Sequence changes in a nanobody designed against a Roseobacteraceae arylsulfatase

The target is an arylsulfatase from Roseobacteraceae, or possibly one domain of it: MVKITCLHTAQVHVDRFDGLFAAQGWDGALDHIVRPDLLARAQADGIEAVAEDLHTLLEGAEGVDAVLCTCSTLGPLVDRFDRPTVLRIDRPAMTAAAAYPDVLIAVCLESTRSASLALFEDCAKGTAAQAQVVICPAAWPHFEAGDMNAFYRQIAQSVGQAVIAAPQTACIVLAQASMQGAAMLLSDMGVPVLATPVLAVRQAIRIARQAPA

The starting binder is a nanobody, numbered sequentially rather than by an antibody scheme: QVQLVETGGGLVQPGGSLRLSCTASGFDFSGSILNWVRQAPGKGLEWLSLIITGIGVTSYADSVKGRFTISRDNAKNTLYLQMNSLQPDDTAVYFCARRTSLRGFDDFEYYNHWGQGTQVTVSS

Modelled complex:
């Protein structure tokens, strides 16, 4: 049976990604690893503090057909692991965003800012595409408290104000998986709003199905 | 068919207040970017304010910031402009107007639907 493993840093993503894979017609095996300690340590001490532990986790998962790391903060370490079957969640969305000349990248965590911008610049290499990052600082405590409606509303408020201030914006990226639900609130902005999970799930399925027999 | 109909204009003394309404039909009101724009006698159009109706985010021109408040009622498909501390140079025809994107919000070529306007006169 073809198998995908999701690596999360928040428990809320287990049910979310079960639903997303089912909605994409995934009929293989799907497992979840949840390590909120890795995000907490990365926020407190930087991503290098968790690099060895993440590497060990990813090595232990190489026997599956694809691994999807759903934590954007850990993305640079996923890139450093550098395996074609191991996908950082934000790469498909940043690749799609690089087709637009002016991109607004929204994050809720300062720890994600530099990694998200660096990934965009990598995906936009050779293009005229440019990005700016908006941080939604009041939103993250709502996510930690489990108040998802307040979380999404604060993201939409922050992003809406940023787009008004930057009216040339041609595309919005919600760079953290947790932010996906805010996309519905931003659907009336007149520009594409790219969330990371659906595009990443589609890519993980493509990777898993292309693995050698 | 798209319709925007402004009401609430009239004559007011300097320092006074008025509340304008704009009733909308024929489009998804709660998924819209709605605006107030005015035209003073012999002048061009001046953008005043916008609201992103779905999320309630607003913006104002410097000339009216602090005196004017844009709001909406999504259940009634109605846009409002509360105007306080009115002065004679606020005398104009006031329009509500719809646009499909935030790009160039002061570029009136991007406005796809306009009301007929309502006259506001501020005079002693």

All structures and outcomes described here are computed predictions, and none comes from an experiment.

The first variant combines S32K in CDR1 with V57Y in CDR2 and is predicted to impair binding. In the parent sequence, S32 makes no steady contact, while V57 rests against Q157 and Q161 on a target helix. The variant cannot be placed reliably. Tyrosine may be too bulky there, but the effects of the two changes cannot be separated.

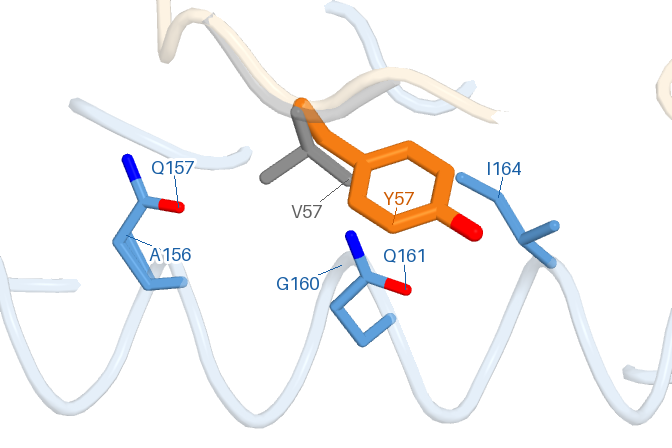
V57Y overlaid on the parent pose near target Q157, Q161 and I164, with the old side chain gray, the new one orange and target residues blue. In every panel, a dashed line is a polar contact in that particular model; the text goes by what most predictions agree on, which may be fewer bonds.

R103K, in CDR3, is predicted to be neutral. Arginine grazes the target loop at P167, Q168 and T169, and lysine keeps the positive charge while brushing only P167. Such light contacts appear to contribute little, and the parent sequence is retained.

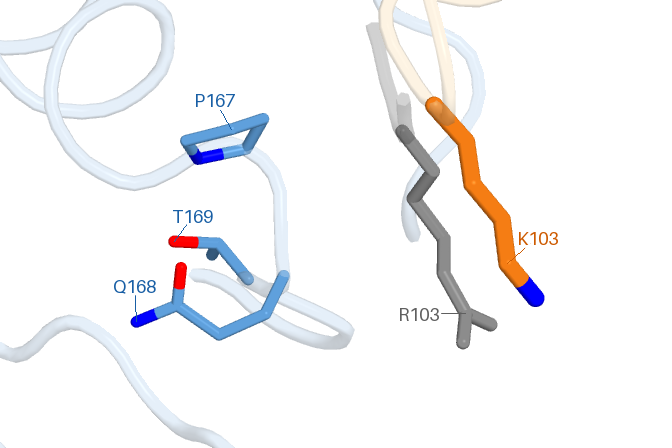
R103K beside target P167, Q168 and T169.

Together, I52F in CDR2 and E109A in CDR3 leave predicted binding about the same. Phenylalanine keeps the isoleucine's contacts with target I164 and M189 and adds G160, while binder L102 trades target I164 for M189. Position 109 has no steady contact in either form. This hydrophobic patch seems to accommodate a ring without rewarding it, and neither change is kept.

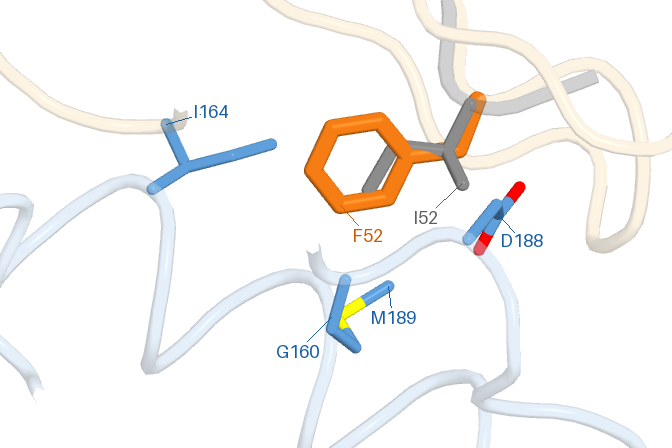
I52F with target G160, I164 and M189.

The CDR1 change G31L is predicted to be deleterious. G31 lies just within reach of target D188, and the leucine variant has no dependable binding pose. A hydrophobic side chain may sit poorly beside the carboxylate, or the binder loop may need glycine's backbone freedom.

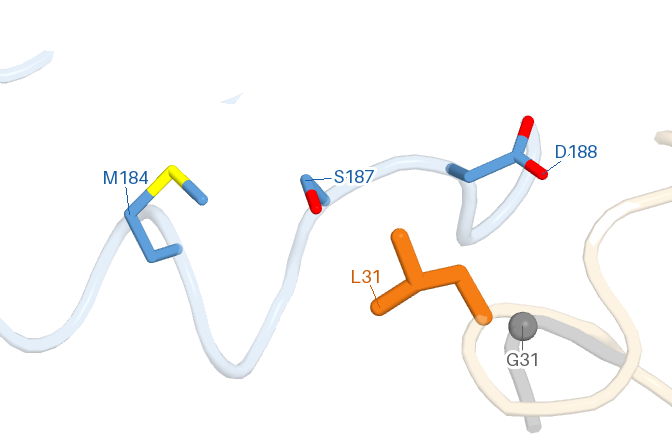
G31L near target M184, S187 and D188.

S32R, also in CDR1, is predicted to have little effect on binding. Where serine has no steady partner, arginine forms a salt bridge with target D188, and binder V57 gains contact with target I164. The added contacts do not explain the flat outcome, although the cost of desolvating and ordering an arginine could offset them. The change is not adopted.

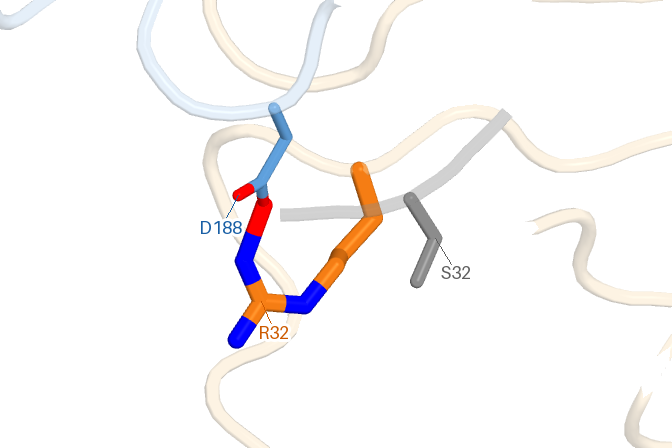
S32R and target D188.

Pairing S30T in CDR1 with G54D in CDR2 is predicted to impair binding. S30 only skims target D188, G54 has no consistent contact, and the variant's placement is uncertain. Repulsion between the new aspartate and target D188 is plausible, but the threonine could also contribute.

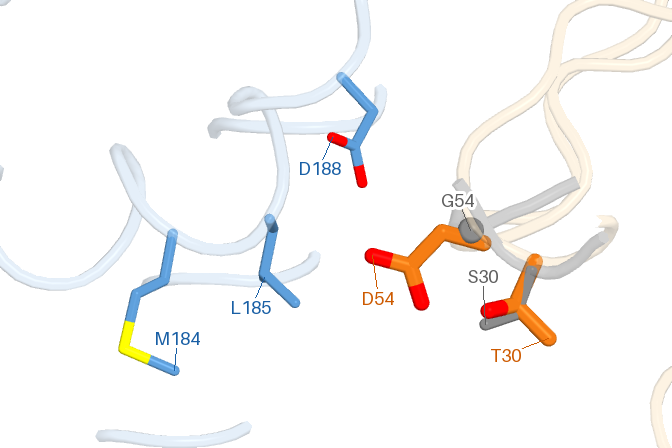
G54D and S30T with target M184, L185 and D188.

A variant carrying S59N in CDR2 and R103K in CDR3 is predicted to be deleterious. The small S59 lies against target I164 in the parent sequence, and no reliable complex emerges after the changes. Because R103K alone is neutral, the likelier cause is S59N, whose larger amide may fit poorly against the isoleucine.

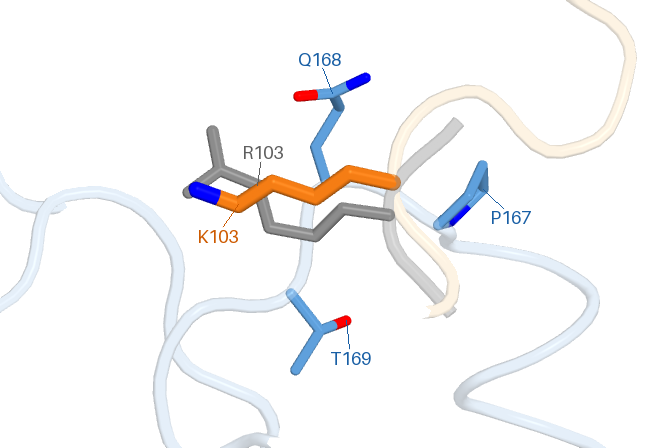
The R103K change of this pair, near target P167, Q168 and T169.

T53Q and I55W, both in CDR2, are together predicted to impair binding. T53 has no lasting contact, but I55 spans A156 and L185 on two target helices and hydrogen bonds through its backbone to target Q157. The variant lacks a well-defined pose. An indole may be too large for that site, though neither change is tested alone.

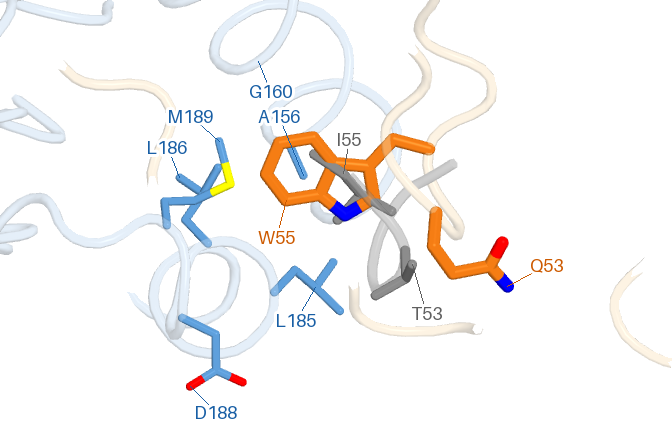
I55W and T53Q with target A156, L185, D188 and M189.

L102I, in CDR3, is predicted to improve binding. Leucine contacts target V163 and I164; isoleucine keeps both, packs against target M189 and forms a main-chain hydrogen bond with it. Binder S101 and R103 gain hydrogen bonds to the target backbone at G190 and Q168, respectively, and binder V57 reaches target I164. Beta-branched residues favor extended backbones, which may help align CDR3 with the target loops. This variant becomes the parent sequence.

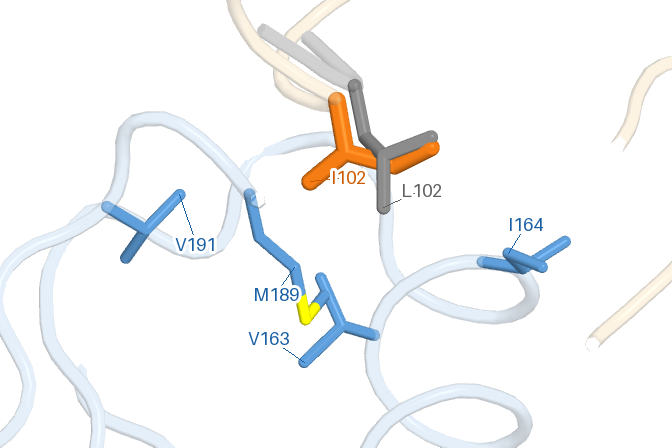
L102I among target V163, I164, M189 and V191.

In this background, R103S is predicted to be deleterious. R103 now hydrogen bonds to the backbone of target Q168 and T169 and lies along T169 and A170. Serine retains only the bond to T169, and binder I52 and V57 lose contact with target I164. The shorter side chain appears to give less support, with effects reaching CDR2.

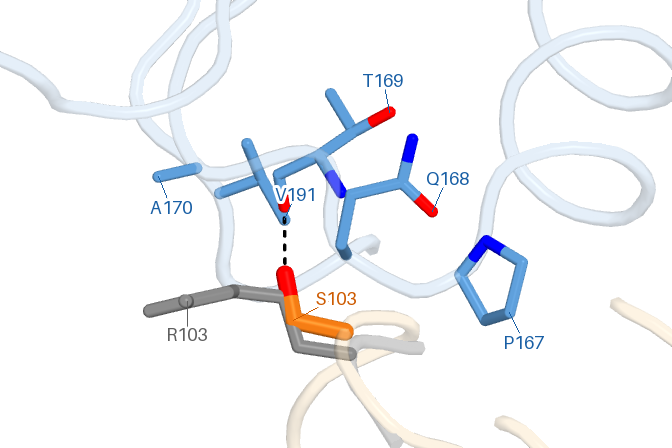
R103S beside target Q168, T169 and A170.

The CDR2 change L50Y is predicted to impair binding severely. Leucine makes an aliphatic contact with target I164, whereas the tyrosine variant cannot be positioned with confidence. Several binder side chains converge on I164, probably leaving little room for a rigid ring with a polar hydroxyl.

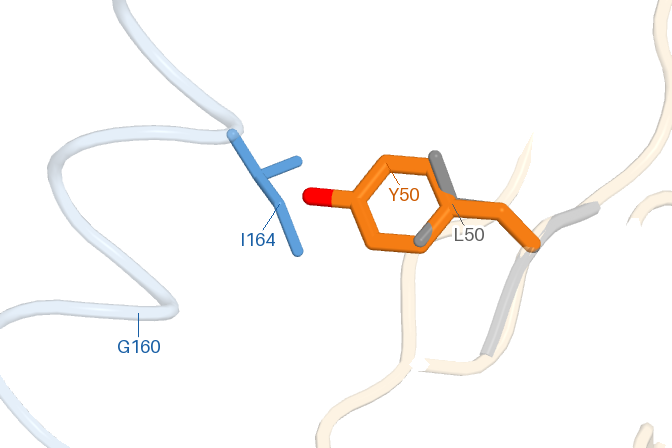
L50Y overlaid on the parent pose, with target G160 and I164.

For R103Y, the predicted effect is neutral. Tyrosine gives up arginine's hydrogen bonds and its packing against target T169 and A170, and rests on target Q168 instead. A positive charge therefore seems dispensable here, perhaps because the ring's surface compensates. The parent sequence keeps arginine.

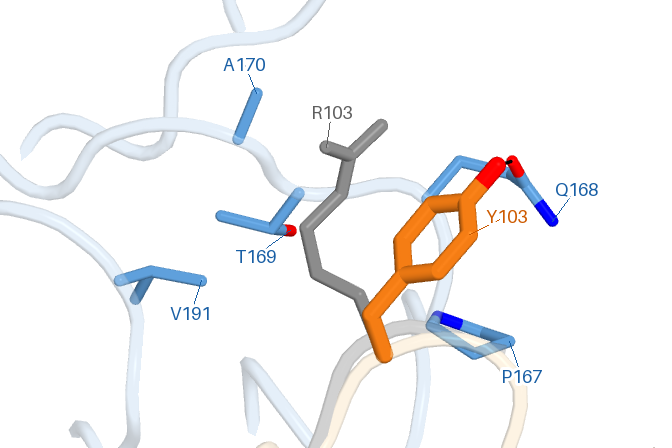
R103Y with target P167, Q168, T169 and A170.

At the same position, R103L is predicted to be strongly deleterious. Arginine's contacts with the target loop from Q168 to A170 give way to an uncertain pose. Leucine's side chain cannot form hydrogen bonds, and together with the serine and tyrosine results, this suggests that the site prefers a long side chain with a polar end.

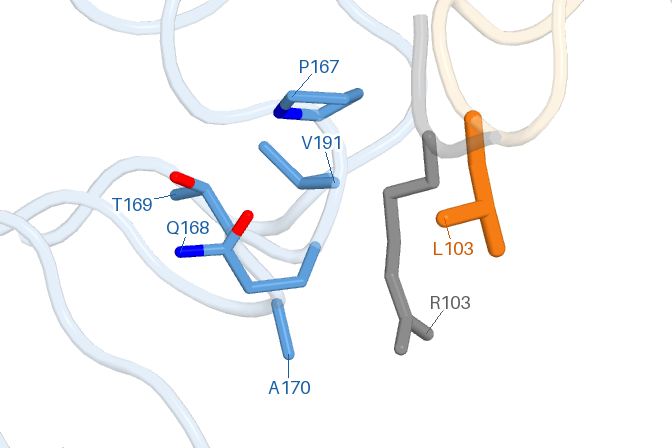
R103L near target Q168, T169, A170 and V191.

Combining I55S in CDR2 with F105Y in CDR3 is predicted to impair binding greatly. In the parent sequence, I55 contacts target A156 and L185, and F105 sits against target P167. No trustworthy arrangement is found for the variant. Serine would remove most of the hydrophobic surface at position 55, a reasonable explanation that this pair alone cannot establish.

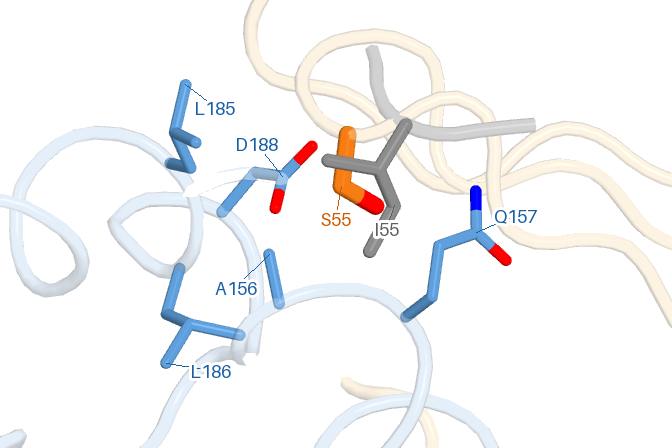
I55S with target A156, Q157 and L185.

The reversion I102L, made together with R103G, is predicted to be deleterious. Leucine contacts target V163 and V191 but loses I164 and M189, including the main-chain hydrogen bond. Glycine replaces arginine's contacts with a backbone bond to target P167. Binder I33 also parts from target M189, and binder S101 from target G190. These losses are consistent with undoing L102I, although removal of the arginine may matter as well.

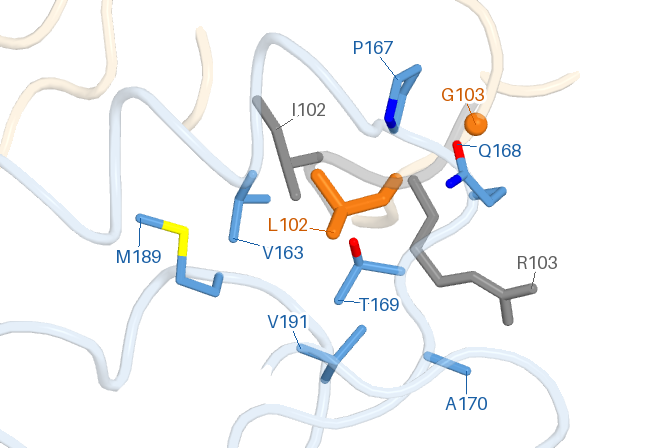
I102L and R103G with target V163, P167, T169, M189 and V191.

Combining I52L in CDR2 with F105Y in CDR3 is predicted to be beneficial. Leucine preserves the contacts with target I164 and M189, while tyrosine keeps target P167 and extends to I164. Either the altered branching or the longer aromatic side chain could improve the fit around I164, so neither can be credited alone. The result also points to I55S as the likelier liability in the earlier F105Y pair. Both I52L and F105Y enter the parent sequence.

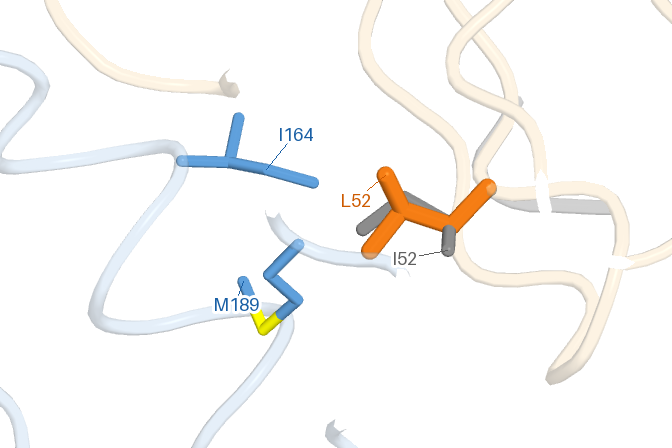
I52L against target I164 and M189.

S59I, in CDR2, is predicted to impair binding sharply. Serine now makes only glancing contact with target I164, and the isoleucine variant has no reliable pose. Since the variant containing the polar S59N also fares poorly, size seems a likelier constraint here than polarity.

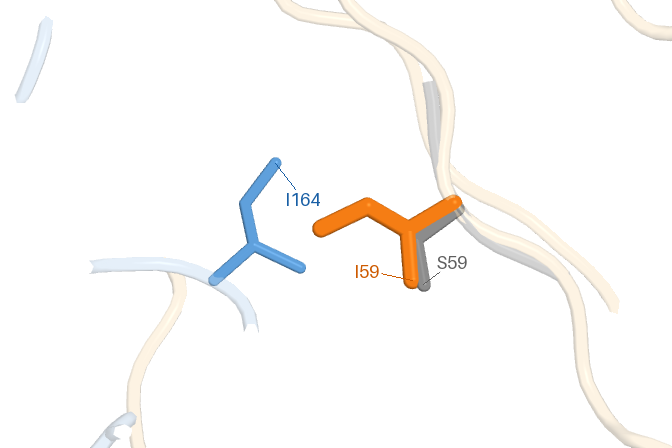
S59I overlaid on the parent pose beside target I164.

G54R, also in CDR2, is predicted to improve binding substantially. Glycine scarcely reaches target D188, whereas arginine packs against target L185 and D188 and forms a salt bridge with the latter. Its aliphatic stem and charged tip appear well matched to a leucine lying near an aspartate. The gain comes despite losses in CDR3: the hydrogen bond from S101 to target G190, and the packing of I102 on target V163 and R103 on target Q168. The change is carried forward.

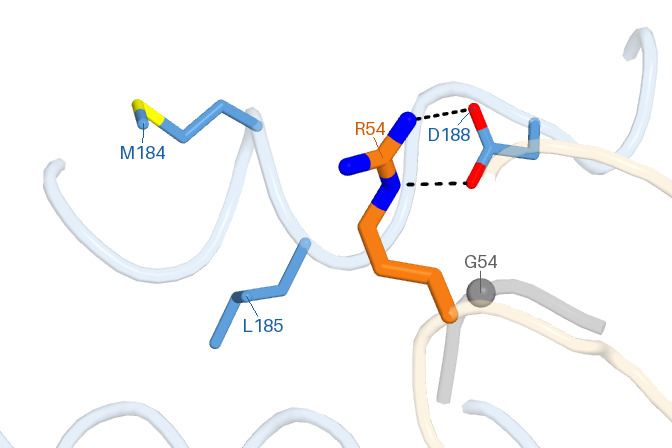
G54R with target M184, L185 and D188.

The best design overall carries I52L, G54R, L102I and F105Y, has a confidently modelled interface, and is predicted to bind far better than the starting nanobody: QVQLVETGGGLVQPGGSLRLSCTASGFDFSGSILNWVRQAPGKGLEWLSLILTRIGVTSYADSVKGRFTISRDNAKNTLYLQMNSLQPDDTAVYFCARRTSIRGYDDFEYYNHWGQGTQVTVSS

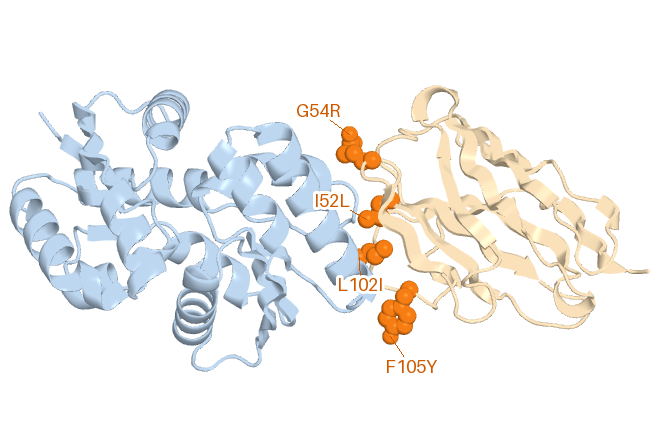
The final complex, with the target pale blue, the binder pale orange and side chains that differ from the start as orange spheres.

The predictions favor a binder that covers target I164 and M189 with medium-sized aliphatic side chains. Binder L52 and I102 contact both, L50 and V57 meet I164, and I33 meets M189. Isoleucine is preferred to leucine at position 102, where it also pairs with the target backbone. Binder I55 extends the hydrophobic surface to target A156 and L185, and the backbones of I55 and T58 hydrogen bond to target Q157 and Q161, respectively.

Around this core, the predictions favor arginine at binder position 54 to pair with target D188, although a salt bridge to the same residue from position 32 brings no clear gain. Position 103 suits a long, polar-tipped residue such as arginine or tyrosine, and an aromatic ring at 105 covers target P167. They disfavor tyrosine at 50, enlargement of S59, leucine at 31, and serine or leucine at 103. On the weaker evidence of paired changes, they also argue against aspartate at 54, serine or tryptophan at 55, and tyrosine at 57.